The target is a phosphopantetheine binding protein from Micrococcales.

Target sequence: MNETAFKEALATFATEPAENLSMTDELDEIGIDSISVFELMIKLEDVVGEHATKIDDDMSTVQDLYDHVRKAAELHASA

Starting nanobody, numbered sequentially along the chain: DVQLQASGGGSVQAGGSLRLSCVASQNIEDFKYMGWYRQVPGSQRERVALIRRDIAGYAGSVEGRFTISRDNAKNSIYLQMNNLKPEDSAVYYCRAVGAGEYWGQGTQVTVSS

Here is the predicted structure of the unmutated complex.
Amino acid sequence: MNETAFKEALATFATEPAENLSMTDELDEIGIDSISVFELMIKLEDVVGEHATKIDDDMSTVQDLYDHVRKAAELHASA
Amino acid sequence: DVQLQASGGGSVQAGGSLRLSCVASQNIEDFKYMGWYRQVPGSQRERVALIRRDIAGYAGSVEGRFTISRDNAKNSIYLQMNNLKPEDSAVYYCRAVGAGEYWGQGTQVTVSS
Repeated sequence: MNETAFKEALATFATEPAENLSMTDELDEIGIDSISVFELMIKLEDVVGEHATKIDDDMSTVQDLYDHVRKAAELHASA
Repeated sequence: DVQLQASGGGSVQAGGSLRLSCVASQNIEDFKYMGWYRQVPGSQRERVALIRRDIAGYAGSVEGRFTISRDNAKNSIYLQMNNLKPEDSAVYYCRAVGAGEYWGQGTQVTVSS
């Protein structure tokens, strides 16, 4: 999943449209909390797998979340 | 057409408890996930709790106080709300997501200090 597709998926939960999102944005400042991430991972299950777990509280930026999604997608594709 | 019927709202004092119920018109195992949302007039609807199969997720403001559950035999999900606070006052809506997105009509929760 590339950055553009990821931003489009994330924007459905954010206070900003995809074109206004930056990878350095703080998740809480764009309205993304842990329950939003839980829902996003459910919606992305075809890419990240159904076993993608809840994300640690130490994620703070869009880049951090994208890195997690990319790792999960790589593991899912190799399974 | 899918229908969701939410109930169990009411008025309680702070520290009290309520249990919300949401009954679906179809087998809830056919949905991808379900959940509870709430809205205060003039604000956007916010997520409260979501459930996918046996895994639940909660908003930080309710974690440890609220518990979402499901009963497949009754086509229902529930929200047990303990240690209620005035800021929990809202209309609570259940939602189901599957082939489409479906919302219940809401149930009012009012918590007095």

All structures and binding effects here, however plausible, are computed predictions rather than measurements.

Y33D in the binder's CDR1 — predicted call: worse than the starting design, our initial reference. Tyr33 hydrogen-bonds to the target's Glu39 and lies against Glu39 and Ile42, whereas aspartate only grazes Ile42. The binder's Lys32 also loses its packing. A short, negative side chain probably suits this acidic helix poorly.

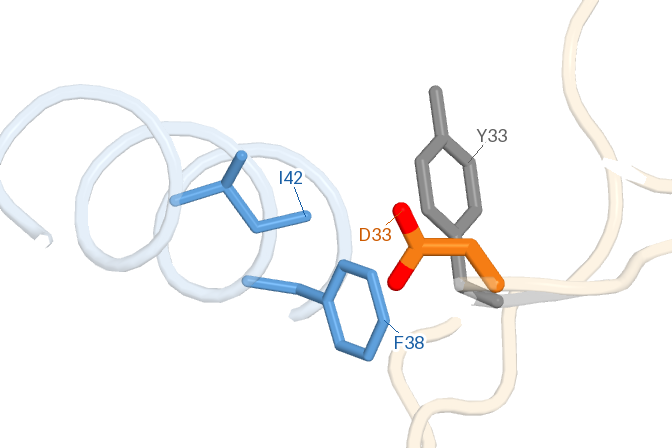
Y33D near the target's Phe38 and Ile42, with the old binder laid onto the new pose, the old side chain gray, the new one orange and target residues blue. Here and below, any dashes link polar atoms that lie close in one sampled model; the description keeps to bonds found in a majority of the models.

In terms of binding the target, L50W presumably makes the binder far inferior to the reference. Leu50, in CDR2, nestles against the target's Ile35, Phe38 and Glu39. With tryptophan no reliable complex emerges, perhaps because the large ring cannot fit there.

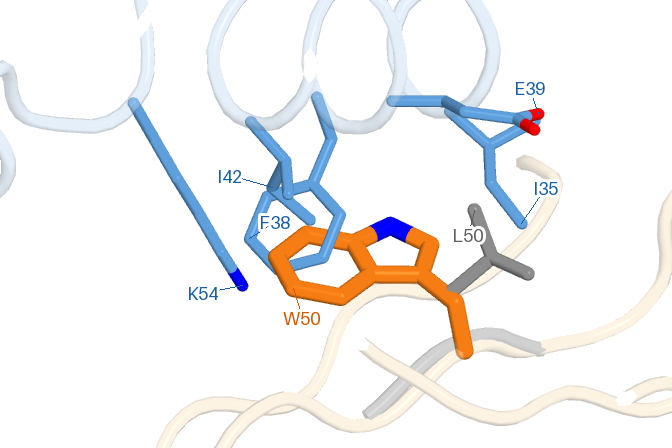
L50W laid onto the earlier pose, near the target's Ile35, Phe38 and Glu39.

The binder is altered by R52Y in CDR2, and its predicted grip on the target tightens. Arg52 touches the target's Ile42 and forms salt bridges with Glu45 and Glu50. Tyrosine gives up the charge pairing but packs against Ile42, Glu45 and Thr53 and hydrogen-bonds to Glu45. The binder's Arg53 switches from Glu50 to Glu45, while its Tyr33 and Tyr37 gain hydrogen bonds to the target's Lys43 and Glu39, respectively. A ring with a polar tip seems to suit this partly greasy, partly acidic patch. This candidate becomes the reference.

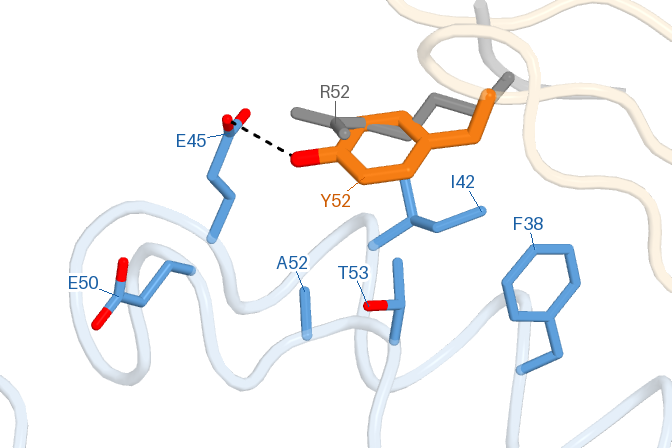
R52Y with the target's Ile42, Glu45, Glu50 and Thr53.

Entry for Y33Q, L50Y, I55L and Y58I: relative to the reference, predicted binding deteriorates sharply. No dependable pose remains. The mutations disturb the binder's Tyr33 on the target's Glu39 and its Leu50 and Ile55 on Phe38, while Tyr58 had little contact to lose. Their effects cannot be separated.

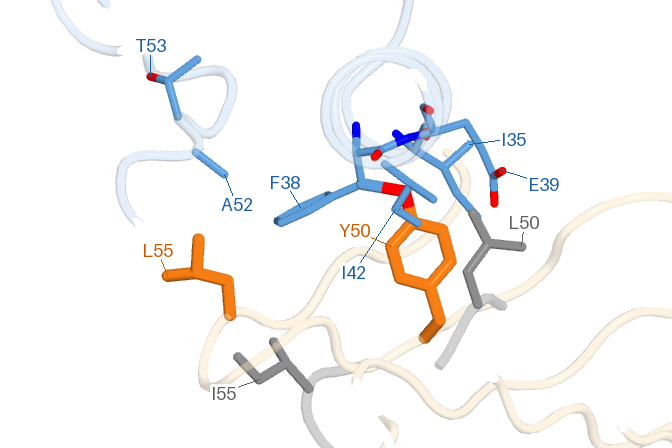
L50Y and I55L near the target's Ile35, Phe38 and Thr53.

Computed affinity after I55D stands above that of the reference. Ile55, in CDR2, rests on the target's Phe38 and Thr53. Aspartate keeps the Phe38 contact, hydrogen-bonds to Thr53 and packs against Lys54. The binder's Tyr52 trades packing on Glu45 for Phe38 and Glu50. The target's loop is polar here and carries a lysine, which plausibly favors a small acid. The mutation is carried forward.

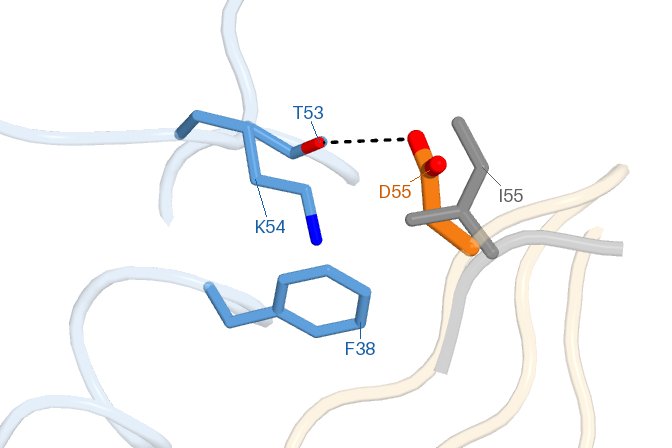
I55D with the target's Phe38, Thr53 and Lys54.

The next candidate combines K32F, L50Y, A56Y and G57F, and is predicted to bind less strongly than the reference. Lys32, in CDR1, forms a salt bridge with the target's Glu45 and a hydrogen bond to the Ile42 backbone. Phenylalanine can make neither, and lies on Phe38, Glu39 and Ile42 in a different pose. The new CDR2 rings find no lasting contact, so Leu50's packing goes unreplaced. No single mutation can be blamed.

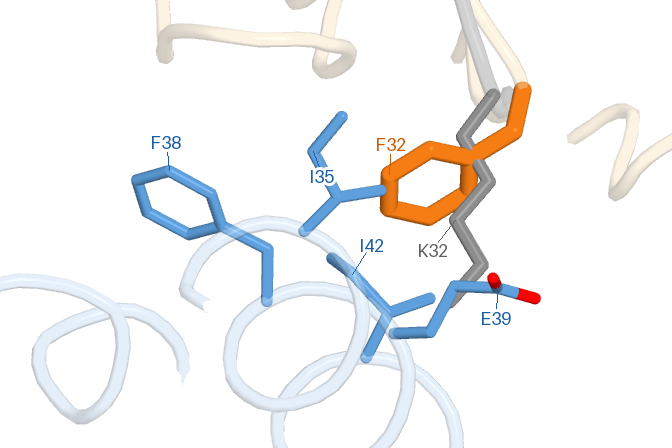
K32F near the target's Phe38, Glu39 and Ile42, with the old binder laid onto the new pose.

R53K in CDR2 — predicted call: no real difference. Arg53 pairs with the target's Glu45 and Glu50, and lysine retains only the Glu50 interactions. Either positive side chain apparently serves at this acidic edge. The reference stays.

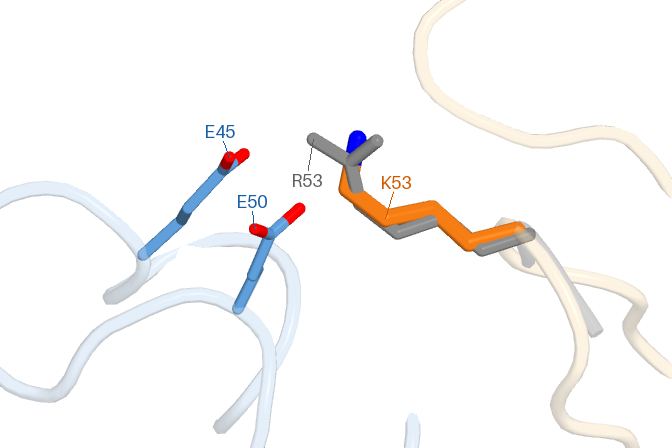
R53K with the target's Glu45 and Glu50.

For binding the target, A56S presumably leaves the binder on par with the reference. Ala56, in CDR2, only brushes the target's Phe38 and Lys54. Serine adds a backbone hydrogen bond to Lys54, with no evident benefit, and is not kept.

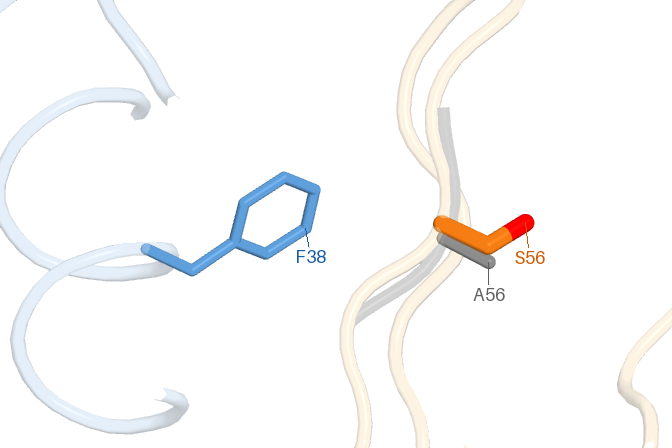
A56S beside the target's Phe38.

The binder is altered by L50P, and its predicted grip loosens greatly. Leucine's packing on the target's Ile35, Phe38 and Glu39 gives way to no credible pose. Proline is shorter and may distort the binder's strand. Together with the tryptophan result, this suggests a site that is particular about shape.

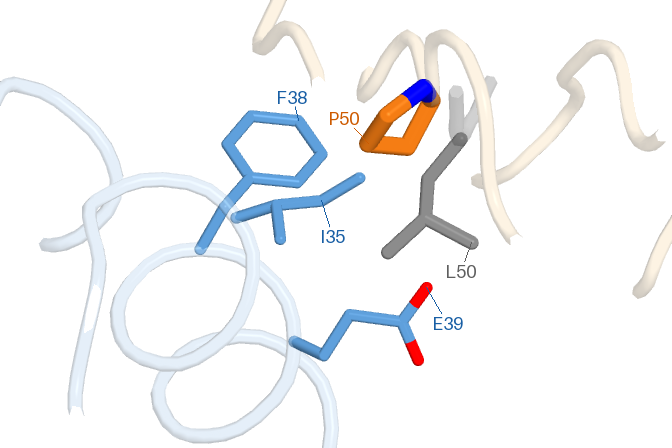
L50P with the target's Ile35, Phe38 and Glu39.

Entry for Y52Q: relative to the reference, modelled binding deteriorates. Glutamine touches the target's Phe38 and hydrogen-bonds to Thr53, but lacks tyrosine's contacts with Ile42, Glu45 and Glu50. The binder's Lys32 and Tyr33 lose their hydrogen bonds to Ile42 and Glu39, although its framework Arg47 gains polar contacts with the target's Asp33 and Ser36. The ring may help seat CDR1 as well.

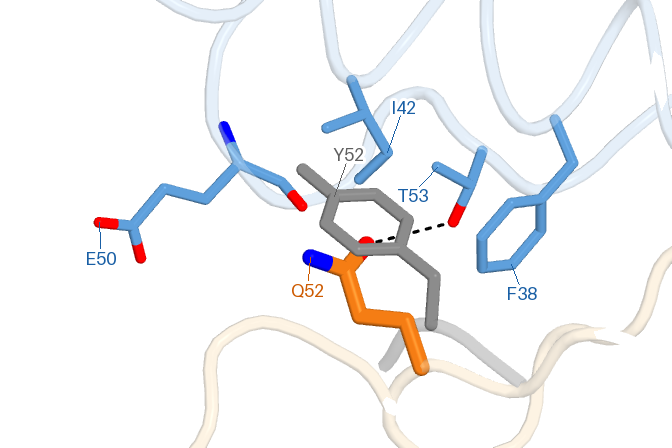
Y52Q near the target's Phe38, Ile42, Glu50 and Thr53, with the old binder laid onto the new pose.

Expected affinity after K32I, Y52H, A56R and Y58L stands below that of the reference. Ile32 cannot reproduce lysine's polar bonds and scarcely reaches the target. His52 keeps the hydrogen bond to the target's Glu45 but covers less ground than tyrosine, and the binder's Arg53 loses its salt bridges. New contacts from Arg56 to the target's Thr53, and from Leu58 to Ser34 and Phe38, apparently do not compensate.

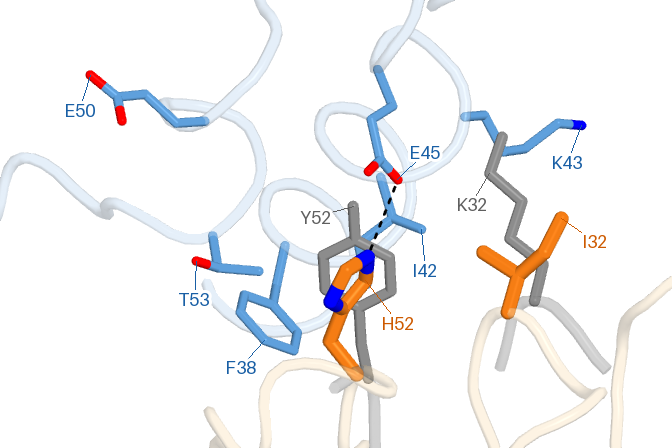
Y52H and K32I with the target's Phe38, Ile42, Glu45 and Thr53.

With M34T, R53K, G57K and Y58H together, the candidate is predicted to bind more strongly than the reference. Gly57 hardly meets the target, whereas Lys57 lies across its Ser34, Ile35 and Phe38. The binder's Lys53 preserves arginine's salt bridges, Thr34 stays out of contact and His58 remains peripheral. Its Asp55 exchanges the hydrogen bond to the target's Thr53 for a salt bridge with Lys54. The added packing is an appealing explanation, especially as R53K alone was neutral, but no candidate isolates it. The whole set enters the reference.

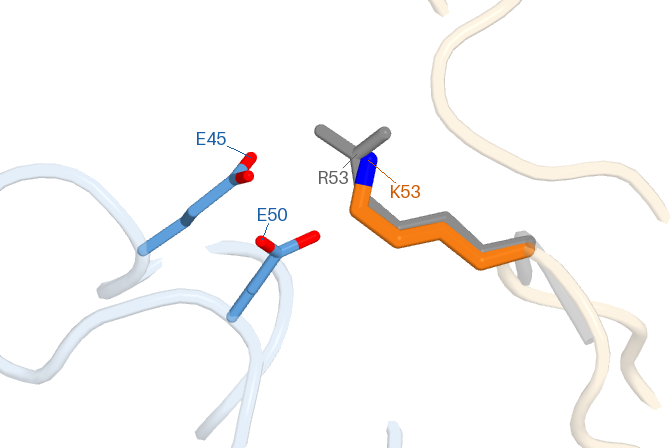
R53K with the target's Glu45 and Glu50.

D55N — predicted call: worse. Asparagine has nearly aspartate's shape and still touches the target's Phe38, adding Thr53, but the salt bridge to Lys54 disappears. The binder's Tyr52 and Lys53 also lose contact with the target's Glu50. Since aspartate outperforms isoleucine too, its charge probably matters.

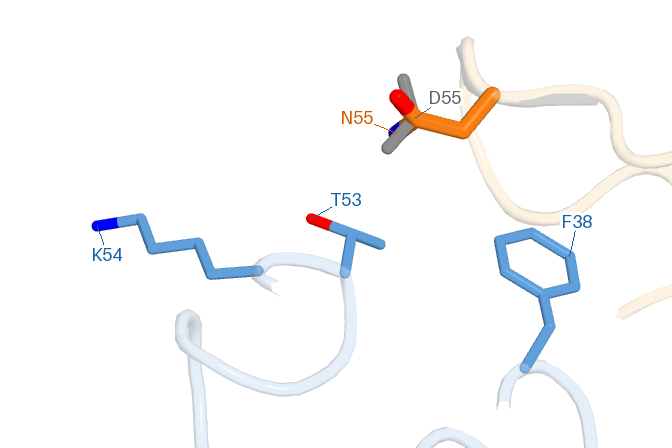
D55N with the target's Phe38, Thr53 and Lys54.

In terms of target binding, K32S, Y33I, Y52R and K57Y presumably make the binder far inferior to the reference. These replace side chains spread along the target's helix from Ser34 to Glu45, and no trustworthy pose results. Arg52 was compatible with the starting pose, so its return alone is unlikely to explain this.

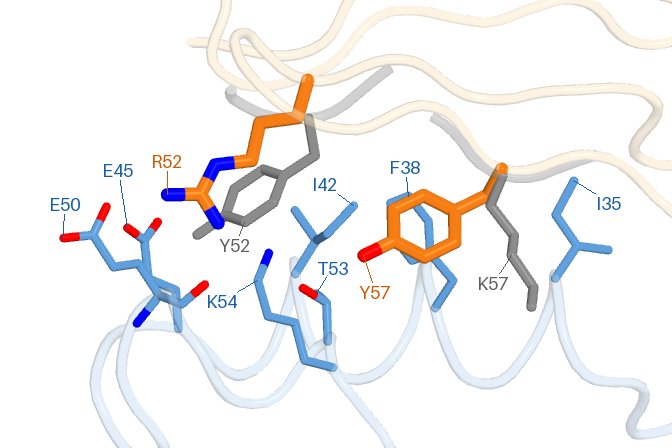
Y52R and K57Y laid onto the earlier pose, near the target's Ile35, Phe38, Ile42 and Glu45.

The binder is altered by Y33F, L50D, Y52N and A59L, and its predicted grip is much loosened. No convincing complex forms. Phe33 lacks the hydroxyl for bonding to the target's Glu39 and Lys43, Asp50 would put an acid beside Glu39, and Asn52 lacks the ring. Ala59 only skimmed the target's Ile35. The individual costs are unknown.

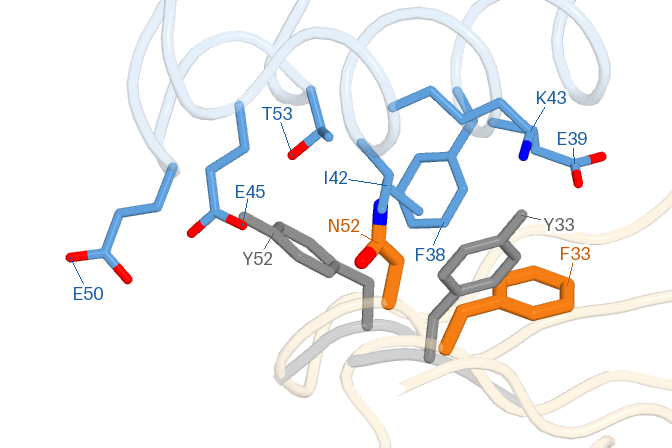
Y52N and Y33F laid onto the earlier pose, near the target's Glu39, Ile42, Lys43 and Glu45.

Entry for Y52A: relative to the reference, computed binding deteriorates severely. Tyrosine spans the target's Phe38, Ile42, Glu45, Glu50 and Thr53, while alanine only just reaches Phe38 and Ile42. The binder's Lys32 lets go of Ile42, and its Lys53 of Glu45. As with glutamine, removing the ring seems to unsettle neighboring contacts.

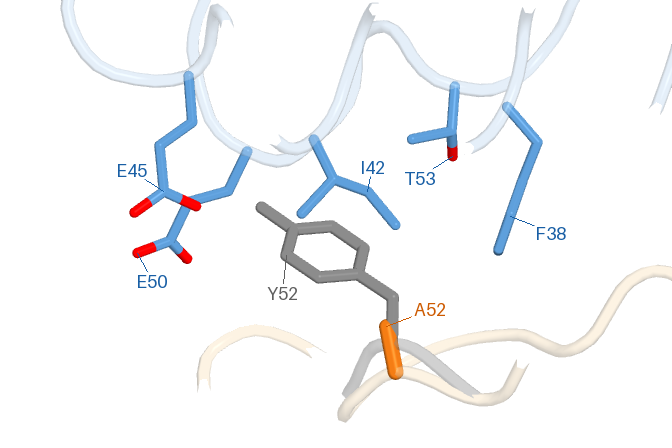
Y52A with the target's Phe38, Ile42, Glu45, Glu50 and Thr53.

The best design carries M34T, R52Y, R53K, I55D, G57K and Y58H, and is predicted to bind far better than the starting nanobody.

Final sequence: DVQLQASGGGSVQAGGSLRLSCVASQNIEDFKYTGWYRQVPGSQRERVALIYKDDAKHAGSVEGRFTISRDNAKNSIYLQMNNLKPEDSAVYYCRAVGAGEYWGQGTQVTVSS

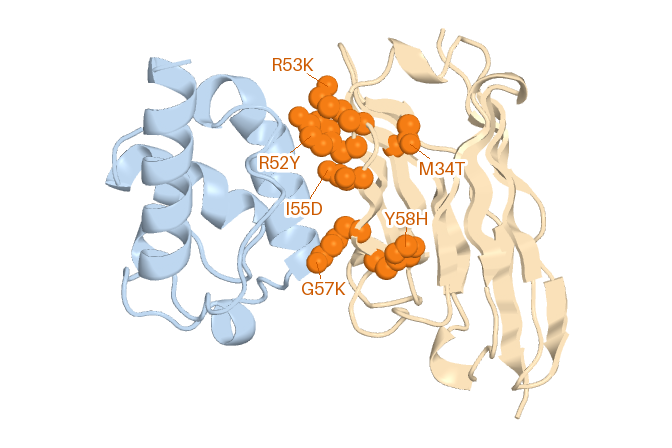
The final complex, with the target pale blue, the binder pale orange and the side chains that differ from the start as orange spheres.

The predictions favor a binder that covers the target's Ile35, Phe38 and Ile42 and meets the surrounding charges with complementary groups. On the binder, that means leucine at 50, tyrosine at 52 to span helix and loop, and tyrosine at 33 to bond with the target's Glu39 and Lys43. Binder position 53 takes lysine or arginine toward the target's Glu45 and Glu50, and 55 prefers aspartate toward its Lys54. The binder's Lys32 and Lys57 also look useful, although they were only changed alongside other residues. Its Tyr37, Arg47 and Arg95 engage the target's Glu39 but were never varied.

The predictions disfavor tryptophan or proline at binder position 50, aspartate at 33, glutamine or alanine at 52, and loss of the charge at 55. Every combination that replaces Lys32, Tyr33 or Leu50 also fares worse in the models.